# A nanobody against a nucleotidyltransferase domain, edit by edit

The target is a nucleotidyltransferase domain-containing protein from Burkholderiales bacterium.

Target sequence: MTPSEALNLHREALRQLCRSYGFARPCVFGSVLTHTDTEDSDLDLLVESQDGTTLFTLAGLEQDAQVLTGVRVSVLTPGFLSPKYRDRVMRQAEPL

Starting nanobody, numbered like the target, sequentially along the chain: EVQLVESGGGLVQAGGSLRLSCVASGIILSDSPNAWYRQPPGNERDWVATIFGRIPLYADSVKGRFTVSRDNAKNTLYLQMNSLEPEDTATYYCWDNKHDIWGQGTLVTVSS

Backbone model:
């Protein structure tokens, strides 16, 4: 199953899972948006860092999202991106 | 034999309530996220609610009106539906994530 196929089946449930972690405006980015995703691709999510967000918070969301969608999920915040890539990602990202 | 069997559907007036049940056999529901989906007449199947261990998730269209729960001793998933609207008319399906199995569905018709 590709990340694009997983989104087709699980998009709204995944959005609500992100919200349950306190991330009100989760976005997708990366190969799903360029339609270059394969069965080896991650589903790339972008969330806004909040008070109390830790690496454990993000890892927990990644694991729950993988269980929900059946694909590997990578969850990033803008602060984890280099400034150059951050600008590109922020422009391309679409709401989940 | 592994199966999910939904029950509790029927005809109800707008503003009314129904409780759906989904009994599992051959698997243990608590080992997996479980969900309710619905298929309105002539439309695609839409996500309604998921129970993730003890954490419920809801589609925006049903939040505040529907409650998903699970009784692990009875191996049964429930959907309490309150304040029903005609737009809630659909066949409701139970789904187990881990095994990717569906029930046969139970029809809910909400009349105005």
């Amino acid at each position: 199953m590709t990340p694009s196929e997983a989104l087709n089946l699980h998009r709204e449930a995944l959005r609500q899972l992100c919200r349950s972690y306190g991330f009100a405006r989760p976005c997708v980015f990366g190969s799903v948006l360029t339609h270059t995703d394969t069965e080896d691709s991650d589903l790339d999510l972008l969330v806004e860092s909040q008070d109390g967000t830790t690496l454990f918070t993000l890892a927990g969301l990644e694991q729950d999202a993988q269980v929900l969608t059946g694909v590997r999920v990578s969850v990033l915040t803008p602060g984890f991106l280099s400034p150059k890539y951050r600008d590109r990602v922020m422009r391309q990202a679409e709401p989940l | 034999e592994v199966q999910l069997v939904e029950s509790g559907g029927g005809l109800v007036q707008a503003g009314g309530s129904l409780r759906l049940s989904c009994v599992a056999s051959g698997i243990i529901l608590s080992d997996s996220p479980n969900a309710w989906y619905r298929q309105p007449p002539g439309n695609e199947r839409d996500w309604v609610a998921t129970i993730f261990g003890r954490i419920p998730l809801y589609a925006d269209s049903v939040k505040g009106r529907f409650t998903v729960s699970r009784d692990n001793a009875k191996n049964t998933l429930y959907l309490q539906m309150n304040s029903l609207e005609p737009e809630d008319t659909a066949t409701y399906y139970c789904w187990d994530n881990k095994h990717d199995i569906w029930g046969q569905g139970t029809l809910v018709t909400v009349s105005s």

Structures and outcomes alike are computed here, not measured: every statement about binding is an in silico prediction, and whether any of these designs truly binds is unknown.

## The CDR2 loop and its edge

The first step made one edit, I55V, in the binder's CDR2. I55 had no lasting contact with the target in the starting design. On the matter of I55V, binding was predicted to be unaffected. V55 made no lasting contact either, and valine is only slightly smaller than isoleucine, so there was probably little to gain or lose. The starting design stayed the best design so far.

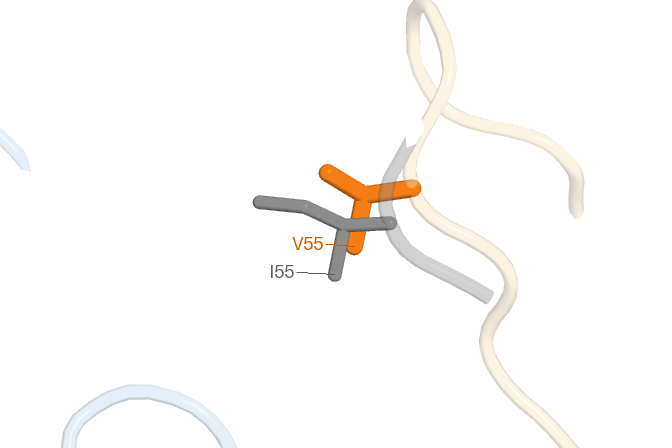
Close-up of I55V, with the old side chain in gray and the new one in orange (target residues are blue in these close-ups); no target residue is close enough to be drawn. Dashes in these pictures mark polar contacts in a single prediction; the text goes by what most predictions agree on, which may be fewer bonds.

The next step changed two CDR2 residues together, F52R/L57F. F52 had packed against D64, V67 and L68 of the target, and L57 against Q16 and L17. The interface with the target after F52R/L57F was predicted to be plausibly less stable. The modelled placement of this variant was too uncertain for its contacts to be read. One possible reason is that arginine, being charged, is a poor substitute for a phenylalanine resting on V67 and L68, but the two edits cannot be separated here. Neither was kept.

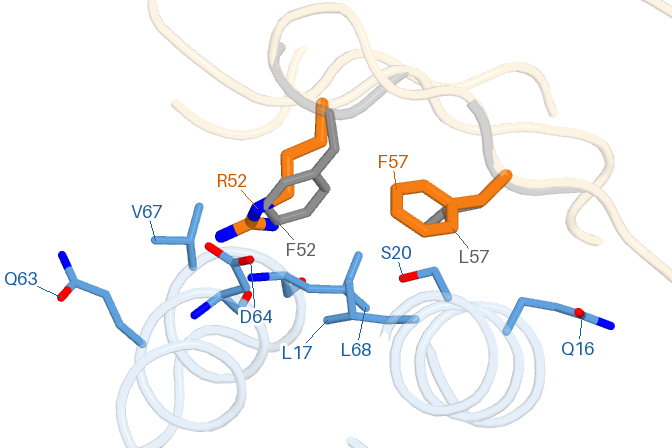
Close-up of F52R/L57F, laid onto the earlier design's pose, with target residues Q16, L17, S20, Q63, D64, V67 and L68.

A59L came next, at the end of CDR2, where A59 only grazed the target's E12. With A59L, this binder was predicted to hold the target more loosely. No reliable pose came with it, so the new contacts are unknown. Leucine is much bulkier than alanine, and it may have crowded a spot where the binder already ran close to the target. A59 stayed.

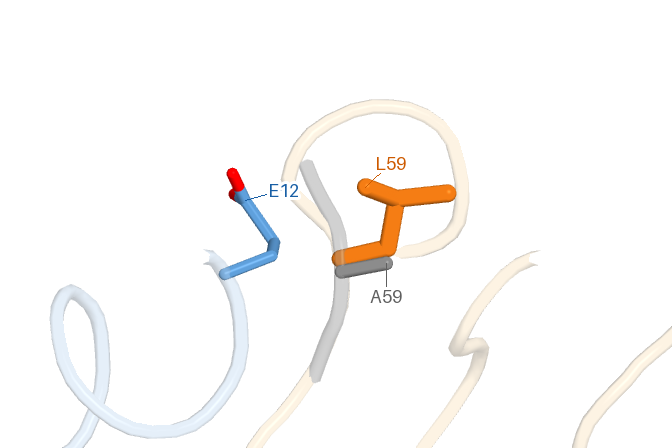
Close-up of A59L, with target residue E12.

The following step was G53R, near the middle of CDR2. G53 has no side chain and had no lasting contact with the target. The G53R variant's predicted affinity probably rose far above that of the best design so far. R53 formed a salt bridge with the target's D64 and packed against V67. Around it, F52 gained a contact with L17, and L57 gained A13 and L68. There were losses too: P33 no longer packed on V67, and D60 gave up its backbone hydrogen bond to E12, though it also moved out of that acidic residue's reach. The likeliest reason for the gain is the pairing of opposite charges, R53 with D64. G53R was carried forward.

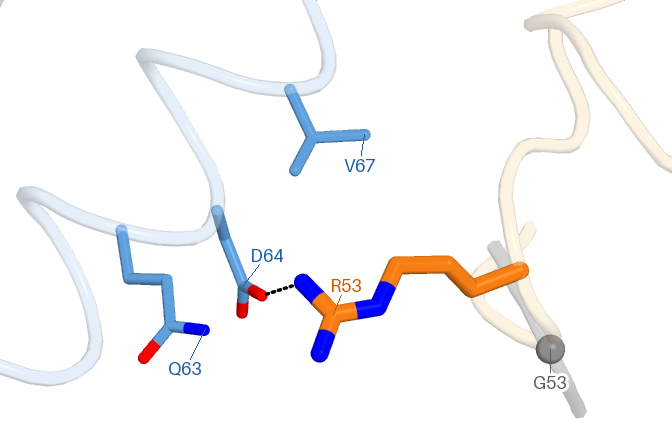
Close-up of G53R, with target residues Q63, D64 and V67.

## CDR1 beside CDR2

In the G53R design, P33 of CDR1 lightly touched the target's V67 and L68, while its neighbor N34 had no lasting contact. The next step edited both, P33N/N34Q. Our model estimated that P33N/N34Q diminished binding. N33 still grazed V67, and Q34 touched nothing lasting. The shifts were larger in CDR2: Y58 gained a backbone hydrogen bond to Q16, but L57 lost its packing on A13 and L68. That loss of nonpolar contact may explain the result, though this step could not say which edit caused it. Both were dropped.

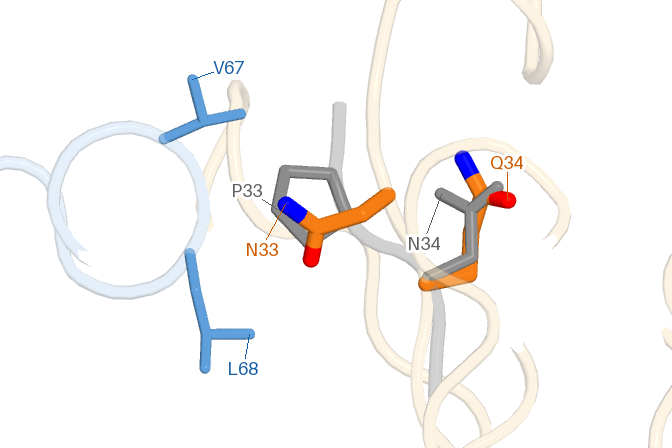
Close-up of P33N/N34Q, with target residues V67 and L68.

Three edits followed together, P33G/R53I/L57M. P33 lightly touched V67 and L68, R53 held its salt bridge with D64 and packed on V67, and L57 packed on A13, Q16, L17 and L68. On the matter of P33G/R53I/L57M, binding was predicted to suffer badly. The variant had no dependable pose. Isoleucine carries no charge, so it could not have kept the salt bridge with D64, which probably cost something; how much the other two edits added is unknown. The best design so far was unchanged.

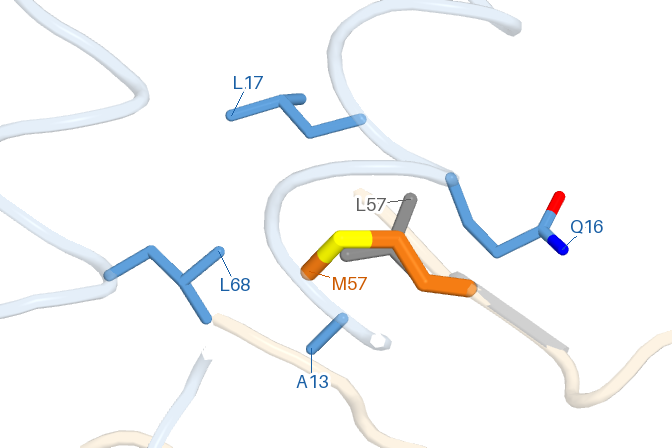
Close-up of L57M, laid onto the earlier design's pose, with target residues A13, Q16, L17 and L68.

The next step, F52H/L57I/Y58N, stayed within CDR2. F52 packed on L17, D64, V67 and L68, L57 on A13, Q16, L17 and L68, and Y58 just brushed Q16. The interface with the target after F52H/L57I/Y58N was predicted to be far less stable. Its pose could not be trusted either. Histidine is more polar than phenylalanine and perhaps suited the leucines and valine less well, but three edits came together and none can be singled out. All three were set aside.

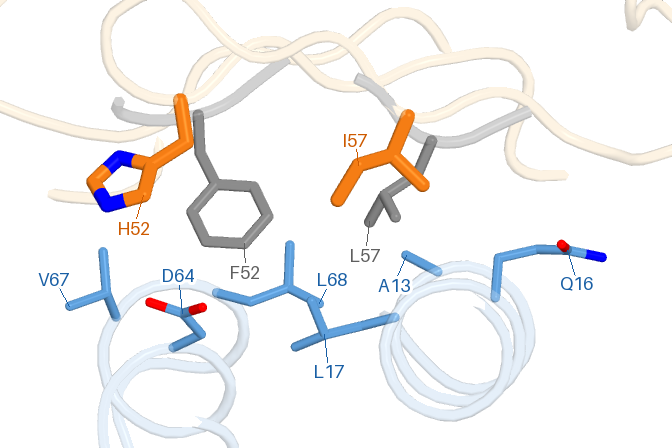
Close-up of F52H/L57I, with target residues A13, Q16, L17, D64, V67 and L68.

N34Q was then made alone, again at a CDR1 residue without lasting target contact. With N34Q, this binder was predicted to hold the target more loosely. Q34 still made no lasting contact, but R53 lost its packing on V67 and L57 its packing on L68. The longer glutamine may have disturbed the neighboring loop from within the binder. This also suggests that N34Q alone could account for the drop seen when it was paired with P33N. N34 stayed.

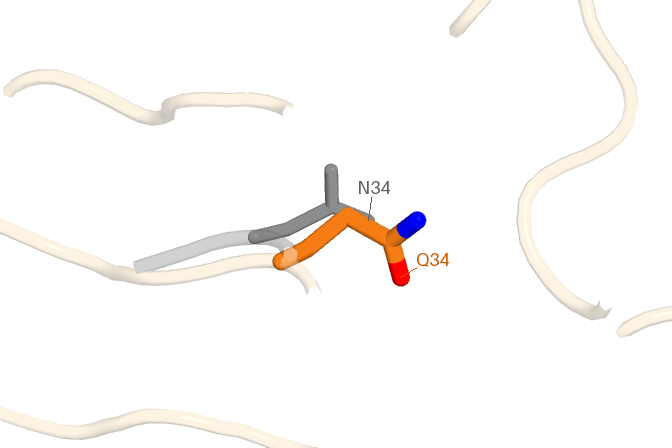
Close-up of N34Q; no target residue is close enough to be drawn.

P33K/L57A paired a CDR1 edit with a CDR2 edit. P33 lightly touched V67 and L68; L57 packed on A13, Q16, L17 and L68. The predicted affinity of the P33K/L57A variant probably sank far below that of the best design so far. No contacts could be assigned with confidence. Alanine is much smaller than leucine and would have left most of that packing unfilled, a likely part of the cost, although the lysine may have contributed. The design was not carried forward.

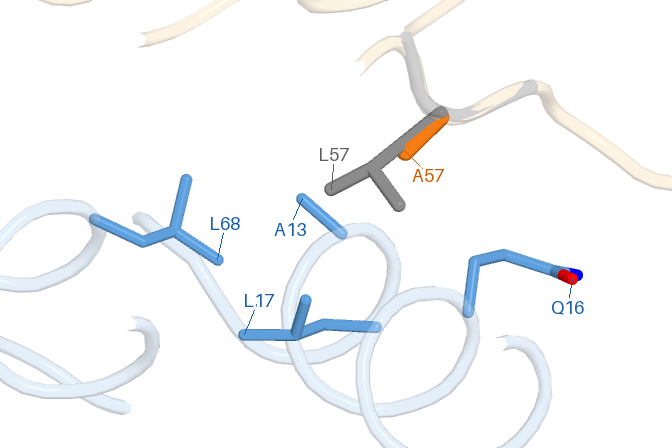
Close-up of L57A, laid onto the earlier design's pose, with target residues A13, Q16, L17 and L68.

S30G/P56E touched CDR1 and CDR2 at two residues that had no lasting contact with the target. Our model estimated that S30G/P56E boosted binding. Neither G30 nor E56 touched the target lastingly. Elsewhere, P33 now packed firmly on V67 and I55 on L17, while R53 lost its contact with V67 but kept its salt bridge with D64. The edited residues' own contacts do not explain the gain, and the credit cannot be divided between them. Both edits were carried forward.

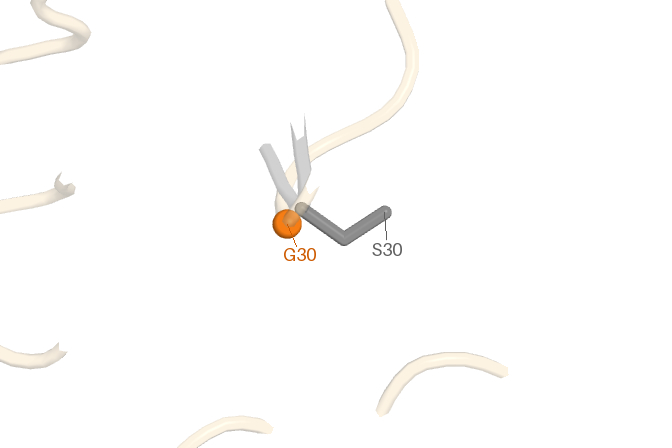
Close-up of S30G; no target residue is close enough to be drawn.

L57F was next tried by itself. L57 still packed on A13, Q16, L17 and L68. On the matter of L57F, binding was predicted to suffer badly. The pose was again unreliable. Phenylalanine is nonpolar like leucine, so greasiness alone was evidently not enough; its larger ring probably did not fit the space leucine had filled. L57 stayed.

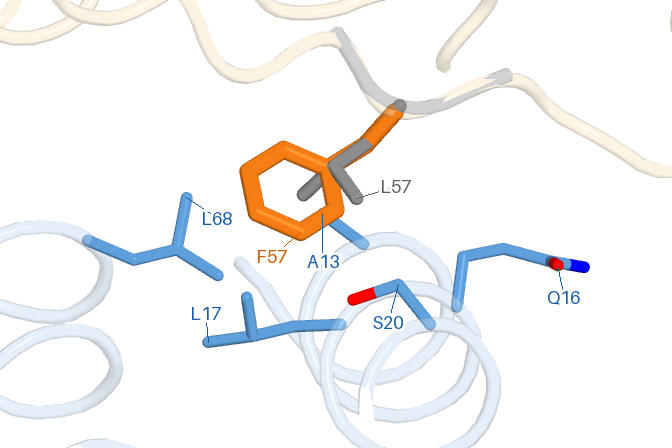
Close-up of L57F, laid onto the earlier design's pose, with target residues A13, Q16, L17, S20 and L68.

## CDR3 joins CDR1 and CDR2

P33N now came alone, at a point where P33 packed on V67 and L68. The interface with the target after P33N was predicted to be plausibly as stable as before. The side chain of N33 made a hydrogen bond to the backbone of L68, while N97 in CDR3 lost its own bond to that same backbone. One polar contact had seemingly replaced another, which may be why little changed. The best design so far kept P33.

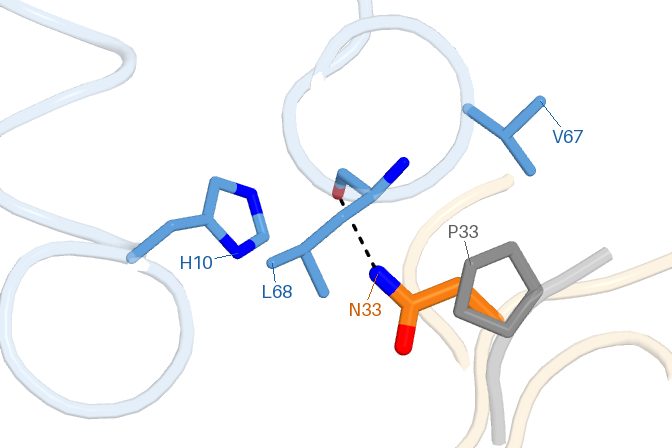
Close-up of P33N, with target residues H10, V67 and L68.

L57A/Y58F/N97L spanned CDR2 and CDR3. L57 packed on A13, Q16, L17 and L68, Y58 brushed Q16, and the side chain of N97 held a hydrogen bond to the backbone of L68. With L57A/Y58F/N97L, this binder was predicted to hold the target far more loosely. Its contacts could not be read. The side chain of leucine cannot form the hydrogen bond that N97 made, a plausible loss, but the smaller residue at 57 is just as plausible a cause. None of the three was kept.

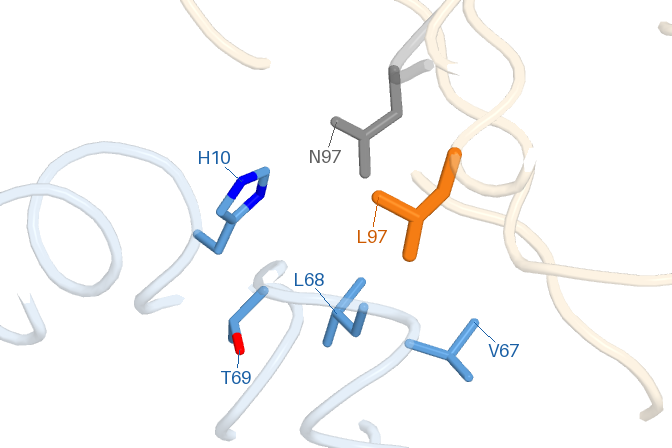
Close-up of N97L, with target residues H10, V67, L68 and T69.

Next came R53H/L57G/Y58I, all in CDR2. R53 held its salt bridge with D64, L57 packed on the same four residues, and Y58 brushed Q16. The predicted affinity of the R53H/L57G/Y58I variant probably sank far below that of the best design so far. No trustworthy pose was available. Glycine has no side chain with which to replace leucine's packing, which probably hurt, though the other edits may have too. The design was left as it was.

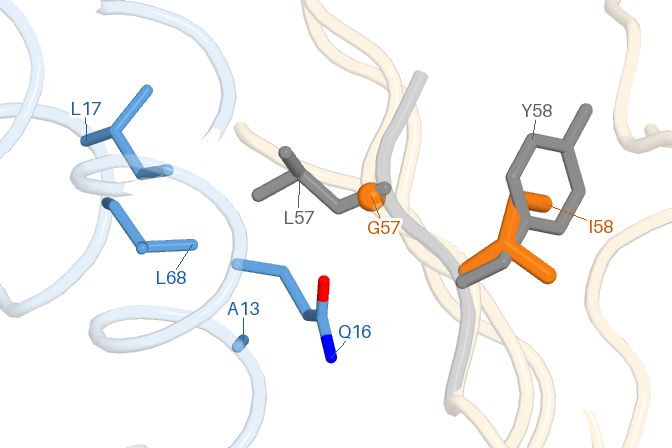
Close-up of L57G/Y58I, laid onto the earlier design's pose, with target residues A13, Q16, L17 and L68.

T50S/F52A/L57F changed CDR2 at three places. T50 lightly touched A13 and L68, F52 packed on L17, D64, V67 and L68, and L57 on A13, Q16, L17 and L68. Our model estimated that T50S/F52A/L57F greatly diminished binding. The new contacts remained unresolved. L57F had already fared very badly alone, so it may account for much of this; what T50S and F52A added cannot be told. All three were dropped.

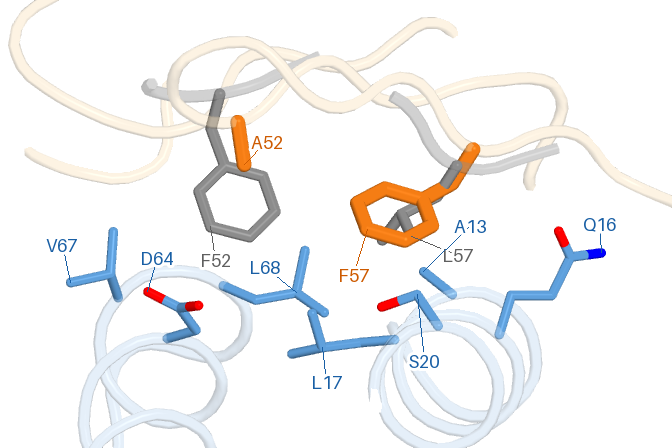
Close-up of F52A/L57F, with target residues A13, Q16, L17, S20, D64, V67 and L68.

I28T/R54S/N97P edited one residue in each CDR. I28 and R54 had no lasting contact with the target, while the side chain of N97 bonded to the backbone of L68. On the matter of I28T/R54S/N97P, binding was predicted to improve. T28 and S54 still touched nothing lasting. P97 gave up the hydrogen bond and packed on H10 instead, while P33 lost V67. The new nonpolar contact with H10 may have helped, but the gain cannot be assigned to any one edit. All three were carried forward.

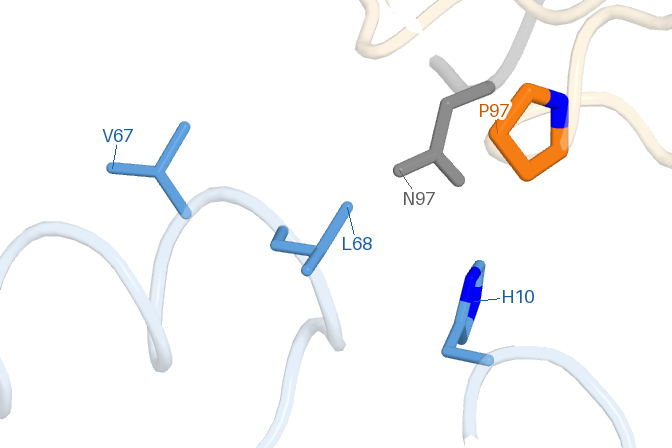
Close-up of N97P, with target residues H10, V67 and L68.

F52L/R53L/L57F returned to CDR2. F52 packed on L17, D64, V67 and L68, R53 paired with D64, and L57 packed on A13, Q16 and L17. The interface with the target after F52L/R53L/L57F was predicted to be far less stable. No pose could be relied on. Leucine at 53 has no charge to offer D64, a probable loss, and L57F had done badly alone. The edits were not kept.

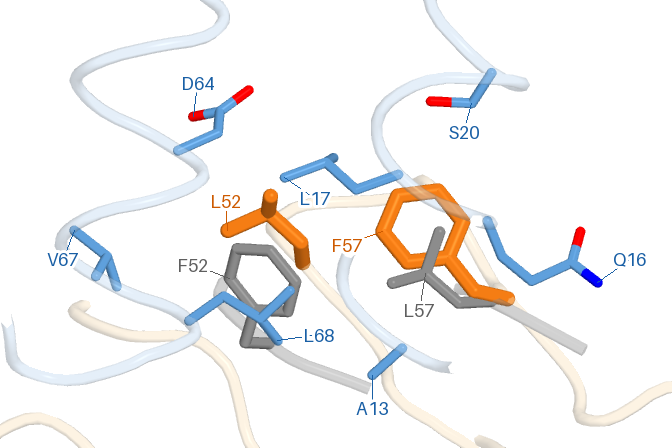
Close-up of F52L/L57F, with target residues A13, Q16, L17, S20, D64, V67 and L68.

## The whole interface

The overall best was therefore the design carrying G53R, S30G/P56E and I28T/R54S/N97P, predicted to bind far better than the start.

Final nanobody: EVQLVESGGGLVQAGGSLRLSCVASGITLGDSPNAWYRQPPGNERDWVATIFRSIELYADSVKGRFTVSRDNAKNTLYLQMNSLEPEDTATYYCWDPKHDIWGQGTLVTVSS

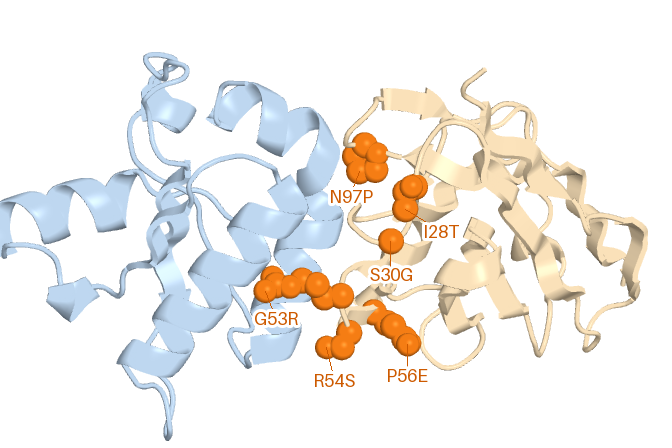
The whole final complex, with the target in pale blue, the binder in pale orange, and the side chains that differ from the start as orange spheres.

## What this target wants from a binder

The predictions favor a nonpolar CDR2 surface with one positive charge in it, set against helical residues of the target. Position 53 is the clearest case: arginine, paired with the target's D64, brought a large gain on its own. Uncharged I and L, and also H, appeared there only in variants that fared far worse, always alongside other edits.

Position 57 favors leucine, packed against A13, Q16 and L17. Phenylalanine alone was predicted to be far worse, so added bulk is best avoided. M, I, A and G also sat in failing combinations, which hints at a demanding fit without proving it for each. At 52, phenylalanine spans L17, D64, V67 and L68; R, H, A and L all accompanied losses, but never without a change at 57.

Some positions matter without touching the target. N34 is best left alone, since glutamine there was predicted to weaken binding, and A59 is best kept small. Position 33 accepts proline or asparagine about equally. At 97, proline against H10 came with an improvement, though two other edits shared it.

W47, D60, K63 and W95 were never varied. In the final model, W47 packs on E12, A13 and Q16, and W95 on L9 and H10; D60 pairs with R19 and hydrogen-bonds to Q16, as K63 also does. Keeping those aromatic and polar contacts is a sensible default, not a tested rule.